# Substitutions in an antibody Fv against a GIY-YIG nuclease family protein

Target, a GIY-YIG nuclease family protein: MKSTAQDTNINPSKYHFVYILQCRDGSFYTGYAVNIEHRLREHQRGRGSKYVRSRLPVKLVYYEVYTSKESAMSREAEIKKMPRKKKEELIKNSGVRSQNSE

Starting Fv, with heavy (HC) and light (LC) chains each numbered sequentially: VH: EVQLVQSGAEVKKPGESLKISCKGSGYNLNNDFIGWVRQMPGKGLEWMGYILILFSDTRYSEKFKVQVTISADKSISTAYLQWSSLKASDTAMYYCARIFLLPALTDDDPVWGQGTLVTVSS VL: DIVMTQTPLSLSVTPGQPASISCRSSQSLVDSYGDILLHWYLQKPGQSPQLLIYEVSIRASGVPDRFSGSGSGTDFTLKISRVEAEDVGVYYCMQRLQGPITFGQGTKVEIK

All structures and binding outcomes described here were predicted by computation rather than measured.

## Mutant 1

HC Asp32Leu and LC Asp35Gly removed two carboxylates, the first hydrogen-bonded to target Tyr63 and the second salt-bridged to target Arg41 and Arg45. Next to the starting design, this mutant was predicted to bind about equally well, and it was not kept. HC Leu32 lay against target Tyr63 and Gly95. LC Gly35 made no lasting contact, but LC Asp31 paired with target Arg41, perhaps compensating.

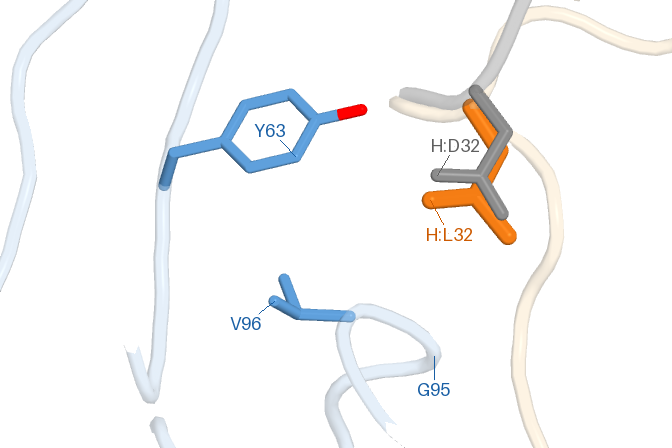
HC Asp32Leu, with the old side chain gray, the new one orange, and target Tyr63, Gly95 and Val96 blue. In every panel, a dashed line is a polar contact in that particular model; only those that persist from model to model count as bonds in the text.

## Mutant 2

HC Leu52Ile altered a residue resting on target Tyr15 and Val65, while LC Asp35Lys/Leu97Val replaced the arginine-binding aspartate and a leucine without stable contacts. The prediction was that binding fell sharply, and the mutant was discarded. No reliable complex emerged, although a lysine facing target Arg41 and Arg45 would plausibly be repelled.

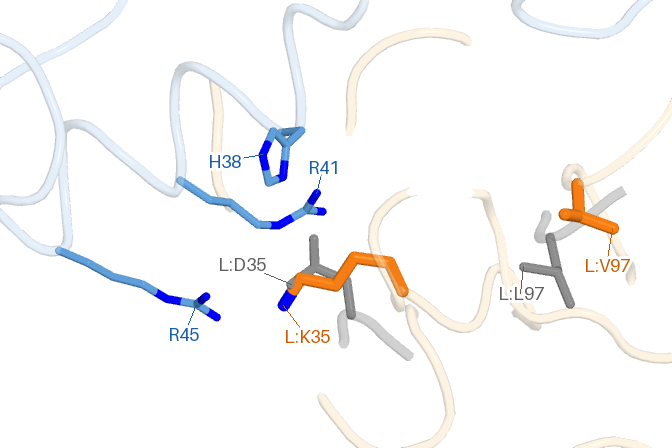
LC Asp35Lys/Leu97Val with target His38, Arg41 and Arg45.

## Mutant 3

HC Asn31Asp/Tyr50Phe/Asp57Ile changed three polar residues. On the target, the first had hydrogen-bonded to Tyr63 and the Val65 backbone, the second to the Asn9 backbone, and the third to Tyr15 while pairing with Lys14. In this binder, the substitutions reduced predicted binding and were dropped. HC Phe50 still met target Thr8 and Asn9 but lacked the bonding hydroxyl, and the other two residues only grazed the surface. The lost polar bonds probably contributed.

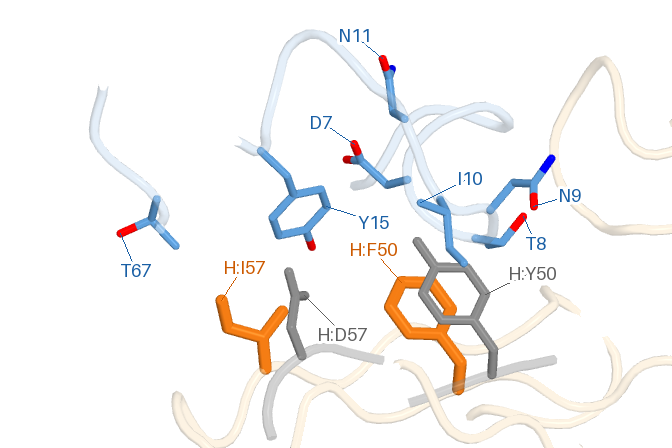
HC Tyr50Phe/Asp57Ile with target Thr8, Asn9, Ile10 and Tyr15.

## Mutant 4

HC Asp32Gly/Leu101Tyr replaced two partners of target Tyr63, and LC Leu97Ile changed a residue with no regular partner. What this produced was essentially unaltered predicted binding, so the starting design remained. HC Gly32 kept little contact, HC Tyr101 lay on target Leu60, and LC Ile97 brushed target Thr8 and Asn9. The HC Asp32 hydrogen bond again appeared dispensable.

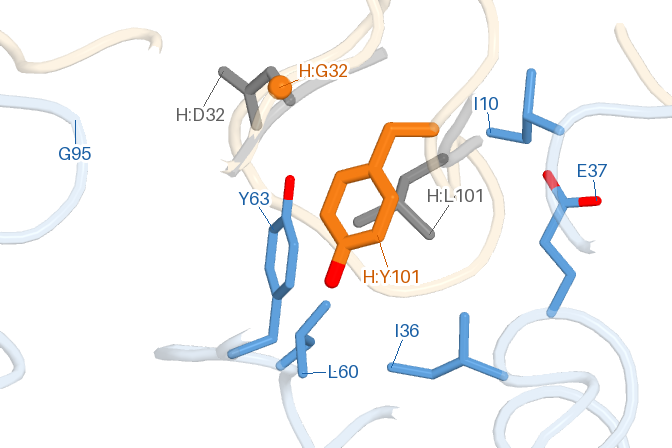
HC Asp32Gly/Leu101Tyr with target Leu60, Tyr63 and Gly95.

## Mutant 5

HC Asn31His/Leu105Phe replaced the asparagine bonded to target Tyr63 and Val65 and a leucine lying on target Glu37 and Leu40. The pair was predicted to favor complex formation, and the mutant became the best design so far. Both positions kept their hydrogen bonds. HC His31 added packing against target Glu64 and Val65, and HC Phe105 reached along the target helix to Arg41 and Gln44. The rings probably helped by covering more surface.

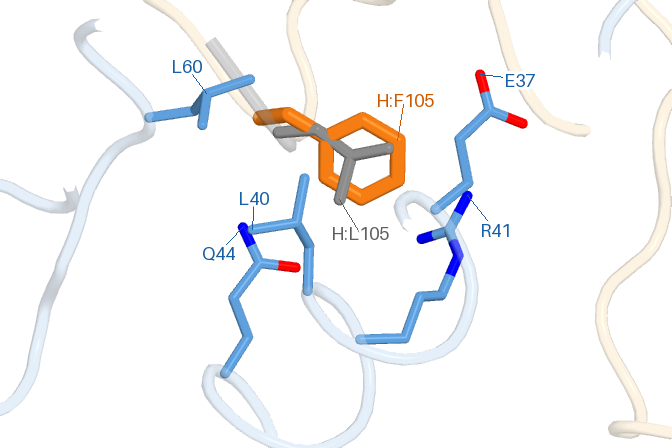
HC Leu105Phe with target Glu37, Leu40, Arg41 and Gln44.

## Mutant 6

HC His31Asn reverted the histidine on the target's Tyr63–Val65 strand, and LC Gly99Trp enlarged a residue skimming target Thr8 and Asn9. Given both, the binder was expected to bind much like the best design so far, and neither was adopted. HC Asn31 retained both hydrogen bonds, while LC Trp99 made only glancing contacts. This suggested, without isolating it, that HC Phe105 had supplied much of the preceding gain.

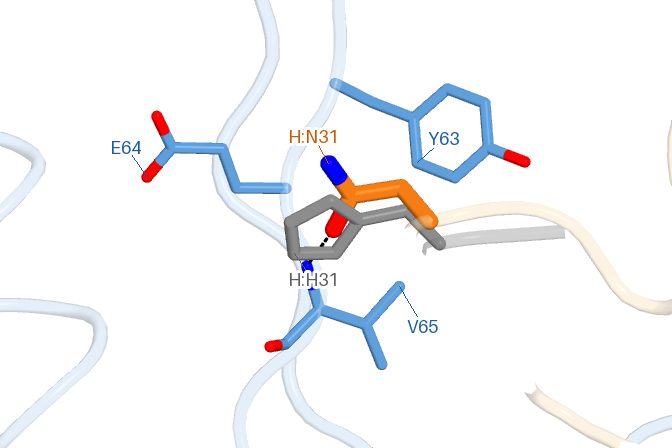
HC His31Asn with target Tyr63, Glu64 and Val65.

## Mutant 7

HC His31Leu/Leu54Pro/Phe105Leu replaced the strand-binding histidine, a leucine grazing target Val65 and the phenylalanine on the target helix. Next to the best design so far, the mutant was predicted to bind worse and was rejected. The Fv shifted, HC Leu31 left the strand for target Ser94, and the other two positions made little or no contact. Weaker holds on both strand and helix were a plausible cause.

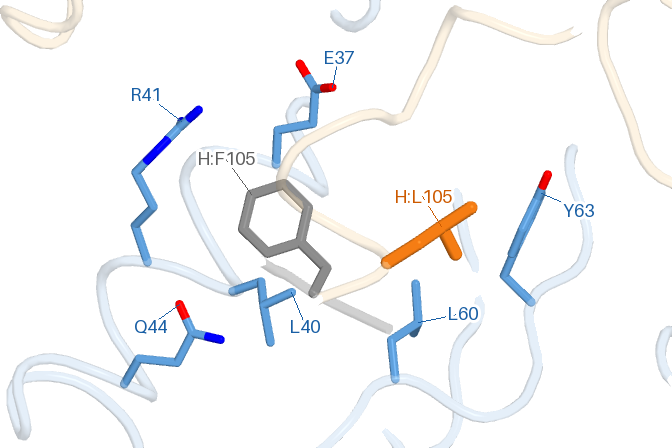
HC Phe105Leu with target Glu37, Leu40, Gln44 and Leu60.

## Mutant 8

HC Phe33Lys removed a ring set against target Tyr15 and Phe17, and LC Glu55Trp removed a salt bridge to target Arg41. Computed binding was roughly flat, and the pair was not retained. In a shifted complex, HC Lys33 hydrogen-bonded to the target Thr8 backbone, while target Arg41 lay against LC Trp55 and paired with LC Asp31. These contacts may have offset lost packing on target Ile10 and Phe17.

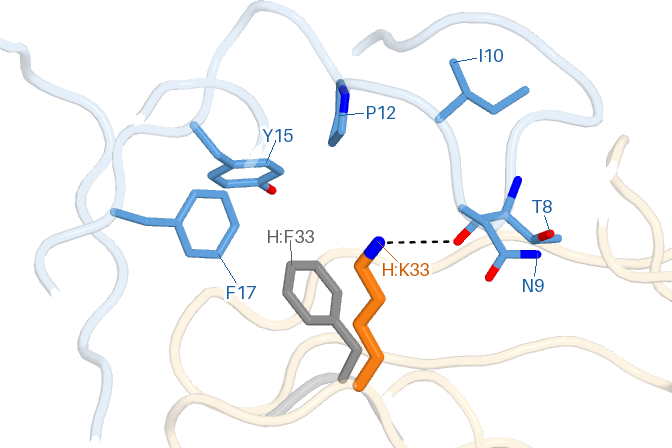
HC Phe33Lys with target Thr8, Ile10, Tyr15 and Phe17.

## Mutant 9

HC Phe33Pro/Phe105Arg and LC Glu55Gly removed the same ring and salt bridge, together with the ring on the target helix. In this binder, they greatly reduced predicted binding and were discarded. The complex could not be modelled with confidence, so no contacts explained the result. Proline may have distorted its loop, and arginine may have been repelled by target Arg41.

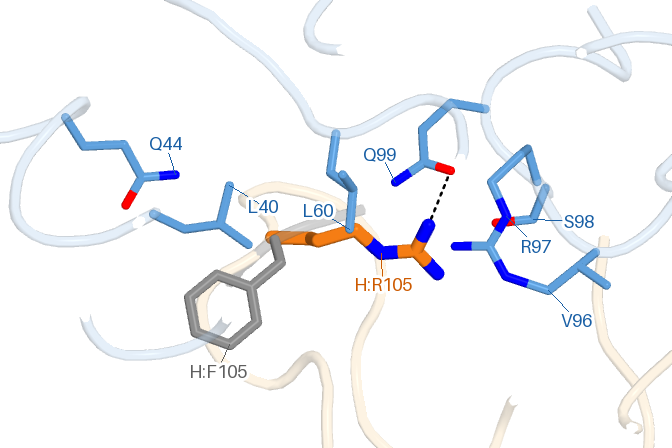
HC Phe105Arg with target Leu40, Gln44, Leu60 and Val96.

## Mutant 10

HC Leu52Trp enlarged the residue on target Tyr15 and Val65. Alongside it, LC Tyr33Leu/Gly99Ser/Pro100Ser changed a tyrosine against target His38 and two residues with little or no contact. The result was much weaker predicted binding, and the mutant was dropped. HC Trp52 reached target Phe17, and LC Leu33 kept target His38 while adding a backbone hydrogen bond to Arg45. However, HC Phe33 lost target Phe17 and HC His31 lost target Val65, suggesting that the bulky indole displaced its neighbors.

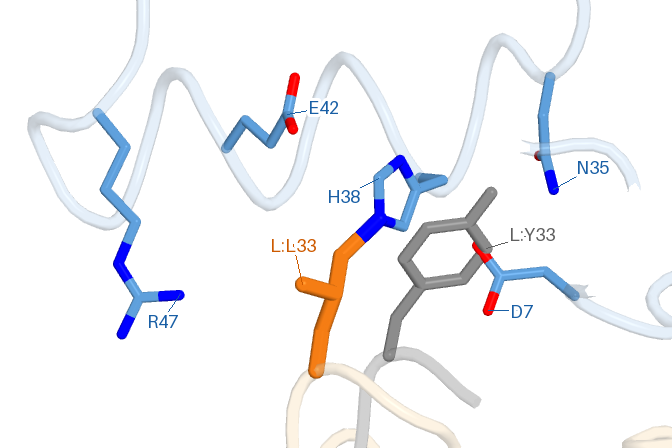
LC Tyr33Leu with target Asn35, His38 and Glu42.

## Mutant 11

HC Leu54Lys/Phe55Tyr/Asp108Gly replaced a leucine brushing target Val65, a ring covering target Val65 to Thr67, and an aspartate grazing target Arg97 and Ser98. The set was predicted to favor complex formation and was carried forward. As the Fv repositioned, HC Lys54 hydrogen-bonded to the target Val65 backbone, HC Tyr55 lay on target Tyr66 and Thr67, and HC Gly108 had no stable partner. A further bond to the strand may have helped, although it was not tested alone.

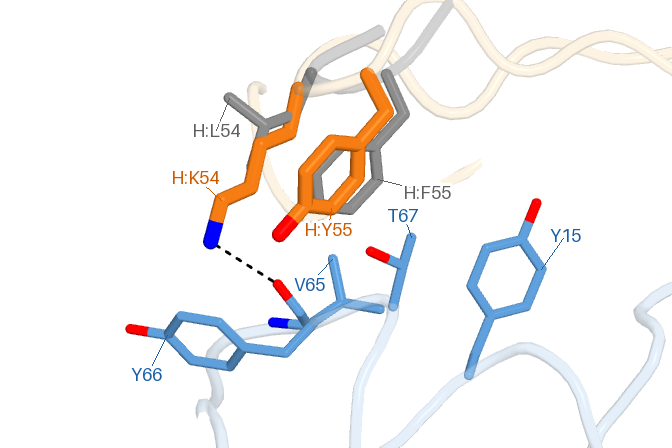
HC Leu54Lys/Phe55Tyr with target Val65, Tyr66 and Thr67.

## Mutant 12

HC Leu102Phe/Thr106Asn replaced a leucine lightly touching target Glu37 and Arg41 and a threonine on target Leu60 and Val96. LC Arg96Ser/Gly99Trp also replaced an arginine paired with target Glu37 and a glycine bonded to the target Asp7 backbone. Given all four, the binder was expected to bind better, and it became the best design so far.

In the rearranged complex, HC Phe102 covered target Ile36, Glu37 and Leu40, and HC Arg59 gained hydrogen bonds to the target backbone at Thr8 and Asn9. LC Trp99 kept the main-chain bond, while HC Asn106 and LC Ser96 largely disengaged. Burial of the helix's nonpolar side chains and the added bonds may together have outweighed the losses.

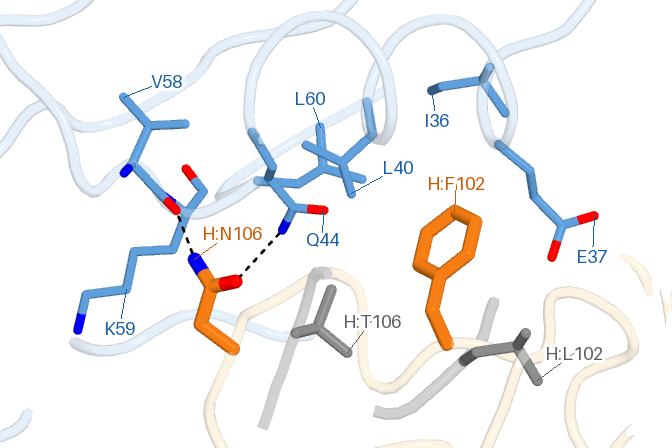
HC Leu102Phe/Thr106Asn with target Ile36, Glu37, Leu40 and Leu60.

## Mutant 13

HC Phe33Tyr added a hydroxyl to the ring on target Ile10, Tyr15 and Phe17. LC Ser28Thr/Asp35Arg changed a noncontacting serine and the aspartate holding target His38, Arg41 and Arg45. Next to the best design so far, the mutant was predicted to bind worse and was set aside. The Fv moved, leaving HC Tyr33 only brushing target Tyr15. LC Arg35 paired with target Glu37 but sat near Arg41, so lost packing and charge repulsion were both plausible causes.

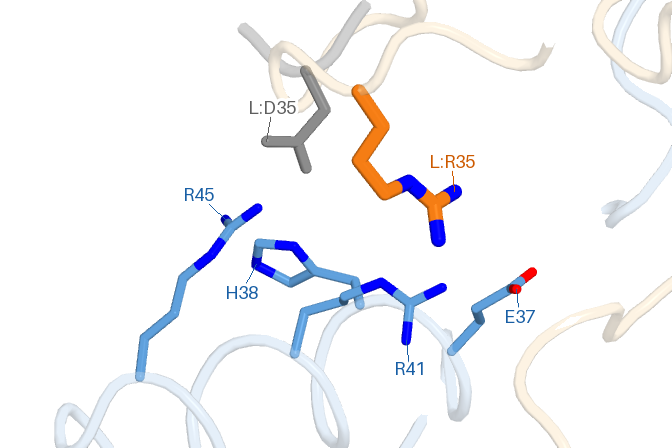
LC Asp35Arg with target Glu37, His38, Arg41 and Arg45.

## Mutant 14

HC Arg98Leu/Phe105Gly/Asp109Ser replaced an arginine bonded to target Tyr63, a ring now lying on target Tyr63 and Val96, and a noncontacting aspartate. LC Leu37Ile altered a residue grazing target Arg41. Predicted binding stayed about level, and the mutant was not adopted. The complex shifted, and all four new residues made only marginal contacts. HC Phe105 had possibly become dispensable once HC Phe102 occupied the helix.

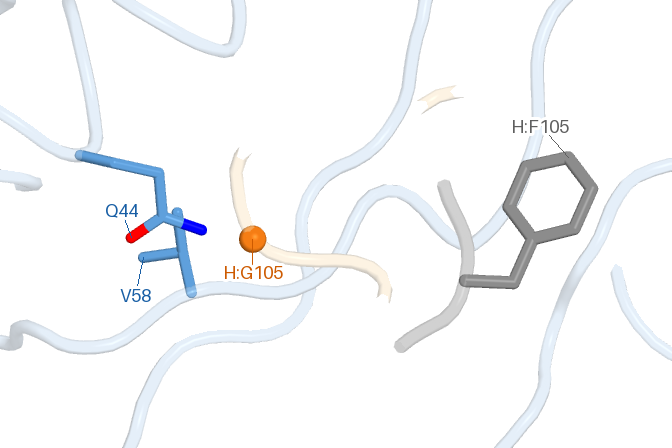
HC Phe105Gly with target Gln44 and Val58, the earlier binder superimposed on the new pose.

## Mutant 15

HC His31Tyr/Phe33Met replaced the histidine along target Tyr63 to Val65 and the ring on target Ile10, Tyr15 and Phe17. In this binder, the pair greatly reduced modelled binding and was rejected. HC Tyr31 touched target Glu64 and bonded to Val65 through its main chain, while HC Met33 retained only target Tyr15. The accompanying shift cost HC Tyr50 and Lys54 their bonds to the target backbone, probably compounding the lost packing.

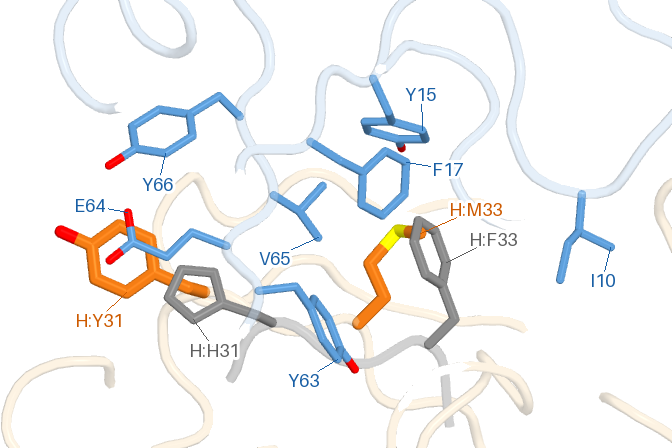
HC His31Tyr/Phe33Met with target Ile10, Tyr15, Phe17, Glu64 and Val65.

## Mutant 16

HC Lys54Pro/Ala104Gly/Phe105Leu replaced the lysine bonded to target Val65, an alanine skimming target Leu60 and the ring on target Tyr63 and Val96. LC Trp99Gly reverted the residue bonded to target Asp7. What they produced was far weaker predicted binding, and none was kept. LC Gly99 preserved its bond, and HC Leu105 settled around target Leu40 and Leu60 in a shifted complex. Proline cannot donate a hydrogen bond, and HC His31 also lost target Val65, so release of the strand was a likely cause.

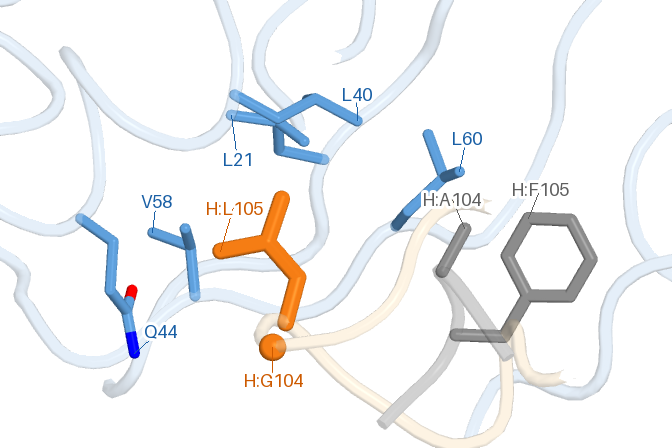
HC Ala104Gly/Phe105Leu with target Leu40, Gln44, Val58 and Leu60, the earlier binder superimposed on the new pose.

## Mutant 17

HC Leu52Trp/Tyr55Met/Ile99Tyr changed residues lying, respectively, on target Tyr15 and Val65, on Tyr66 and Thr67, and on Ile10. LC Trp99Gln changed the partner of target Asp7. The set was predicted to strongly disfavor complex formation and was discarded. HC Trp52 spread onto target Phe17 and Tyr63, HC Met55 moved to target Tyr15 and Val65, HC Tyr99 disengaged, and LC Gln99 bonded to target Asn9. As in mutant 10, HC His31 lost target Val65, again suggesting crowding by tryptophan.

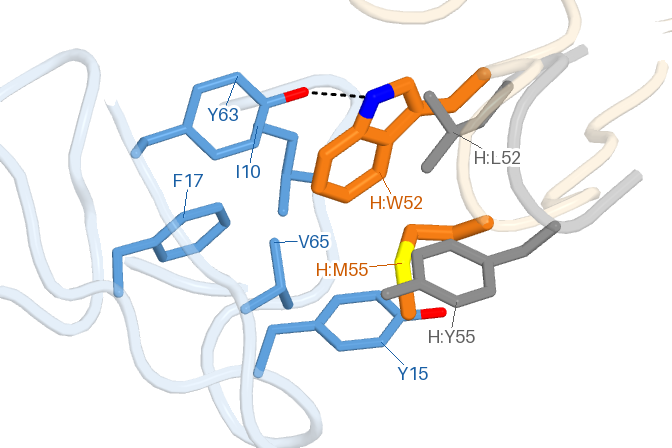
HC Leu52Trp/Tyr55Met with target Tyr15, Phe17, Tyr63 and Val65, the earlier binder superimposed on the new pose.

## The final design and what the predictions favored

Mutant 12 was the best overall and was predicted to bind far better than the starting Fv, with a confidently modelled interface. It carried HC Asn31His/Leu54Lys/Phe55Tyr/Leu102Phe/Leu105Phe/Thr106Asn/Asp108Gly and LC Arg96Ser/Gly99Trp.

Final sequence: VH: EVQLVQSGAEVKKPGESLKISCKGSGYNLNHDFIGWVRQMPGKGLEWMGYILIKYSDTRYSEKFKVQVTISADKSISTAYLQWSSLKASDTAMYYCARIFLFPAFNDGDPVWGQGTLVTVSS VL: DIVMTQTPLSLSVTPGQPASISCRSSQSLVDSYGDILLHWYLQKPGQSPQLLIYEVSIRASGVPDRFSGSGSGTDFTLKISRVEAEDVGVYYCMQSLQWPITFGQGTKVEIK

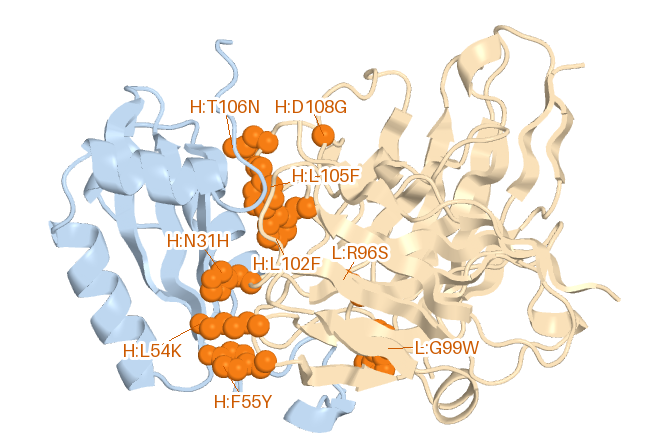
The final complex, with the target pale blue, the binder pale orange and side chains differing from the start as orange spheres.

Because substitutions always came in groups, individual preferences remained inferences. Along the target's Tyr63–Thr67 stretch, the predictions favored hydrogen-bond donors to the Val65 backbone, namely histidine or asparagine at HC 31 and lysine at HC 54, beside an aromatic residue at HC 55. The target's hydrophobic patch of Ile10, Tyr15 and Phe17 suited HC Phe33, Leu52 and Phe100, flanked by HC Tyr50 and Arg59 bonding to the target's N-terminal backbone and HC Asp57 pairing with target Lys14. On the target helix, the predictions favored a ring over Leu40, finally supplied by HC Phe102, and carboxylates at LC 31, 35 and 55 around target Arg41, although not all three were needed at once.

The predictions argued against a positive charge at LC 35, tryptophan at HC 52 and proline at HC 54. Replacing HC Phe33 was risky, with only the lysine-containing mutant holding level. Most consistently, they favored preserving the hydrogen bonds to the target Val65 backbone, since every mutant that lost one was predicted to bind worse.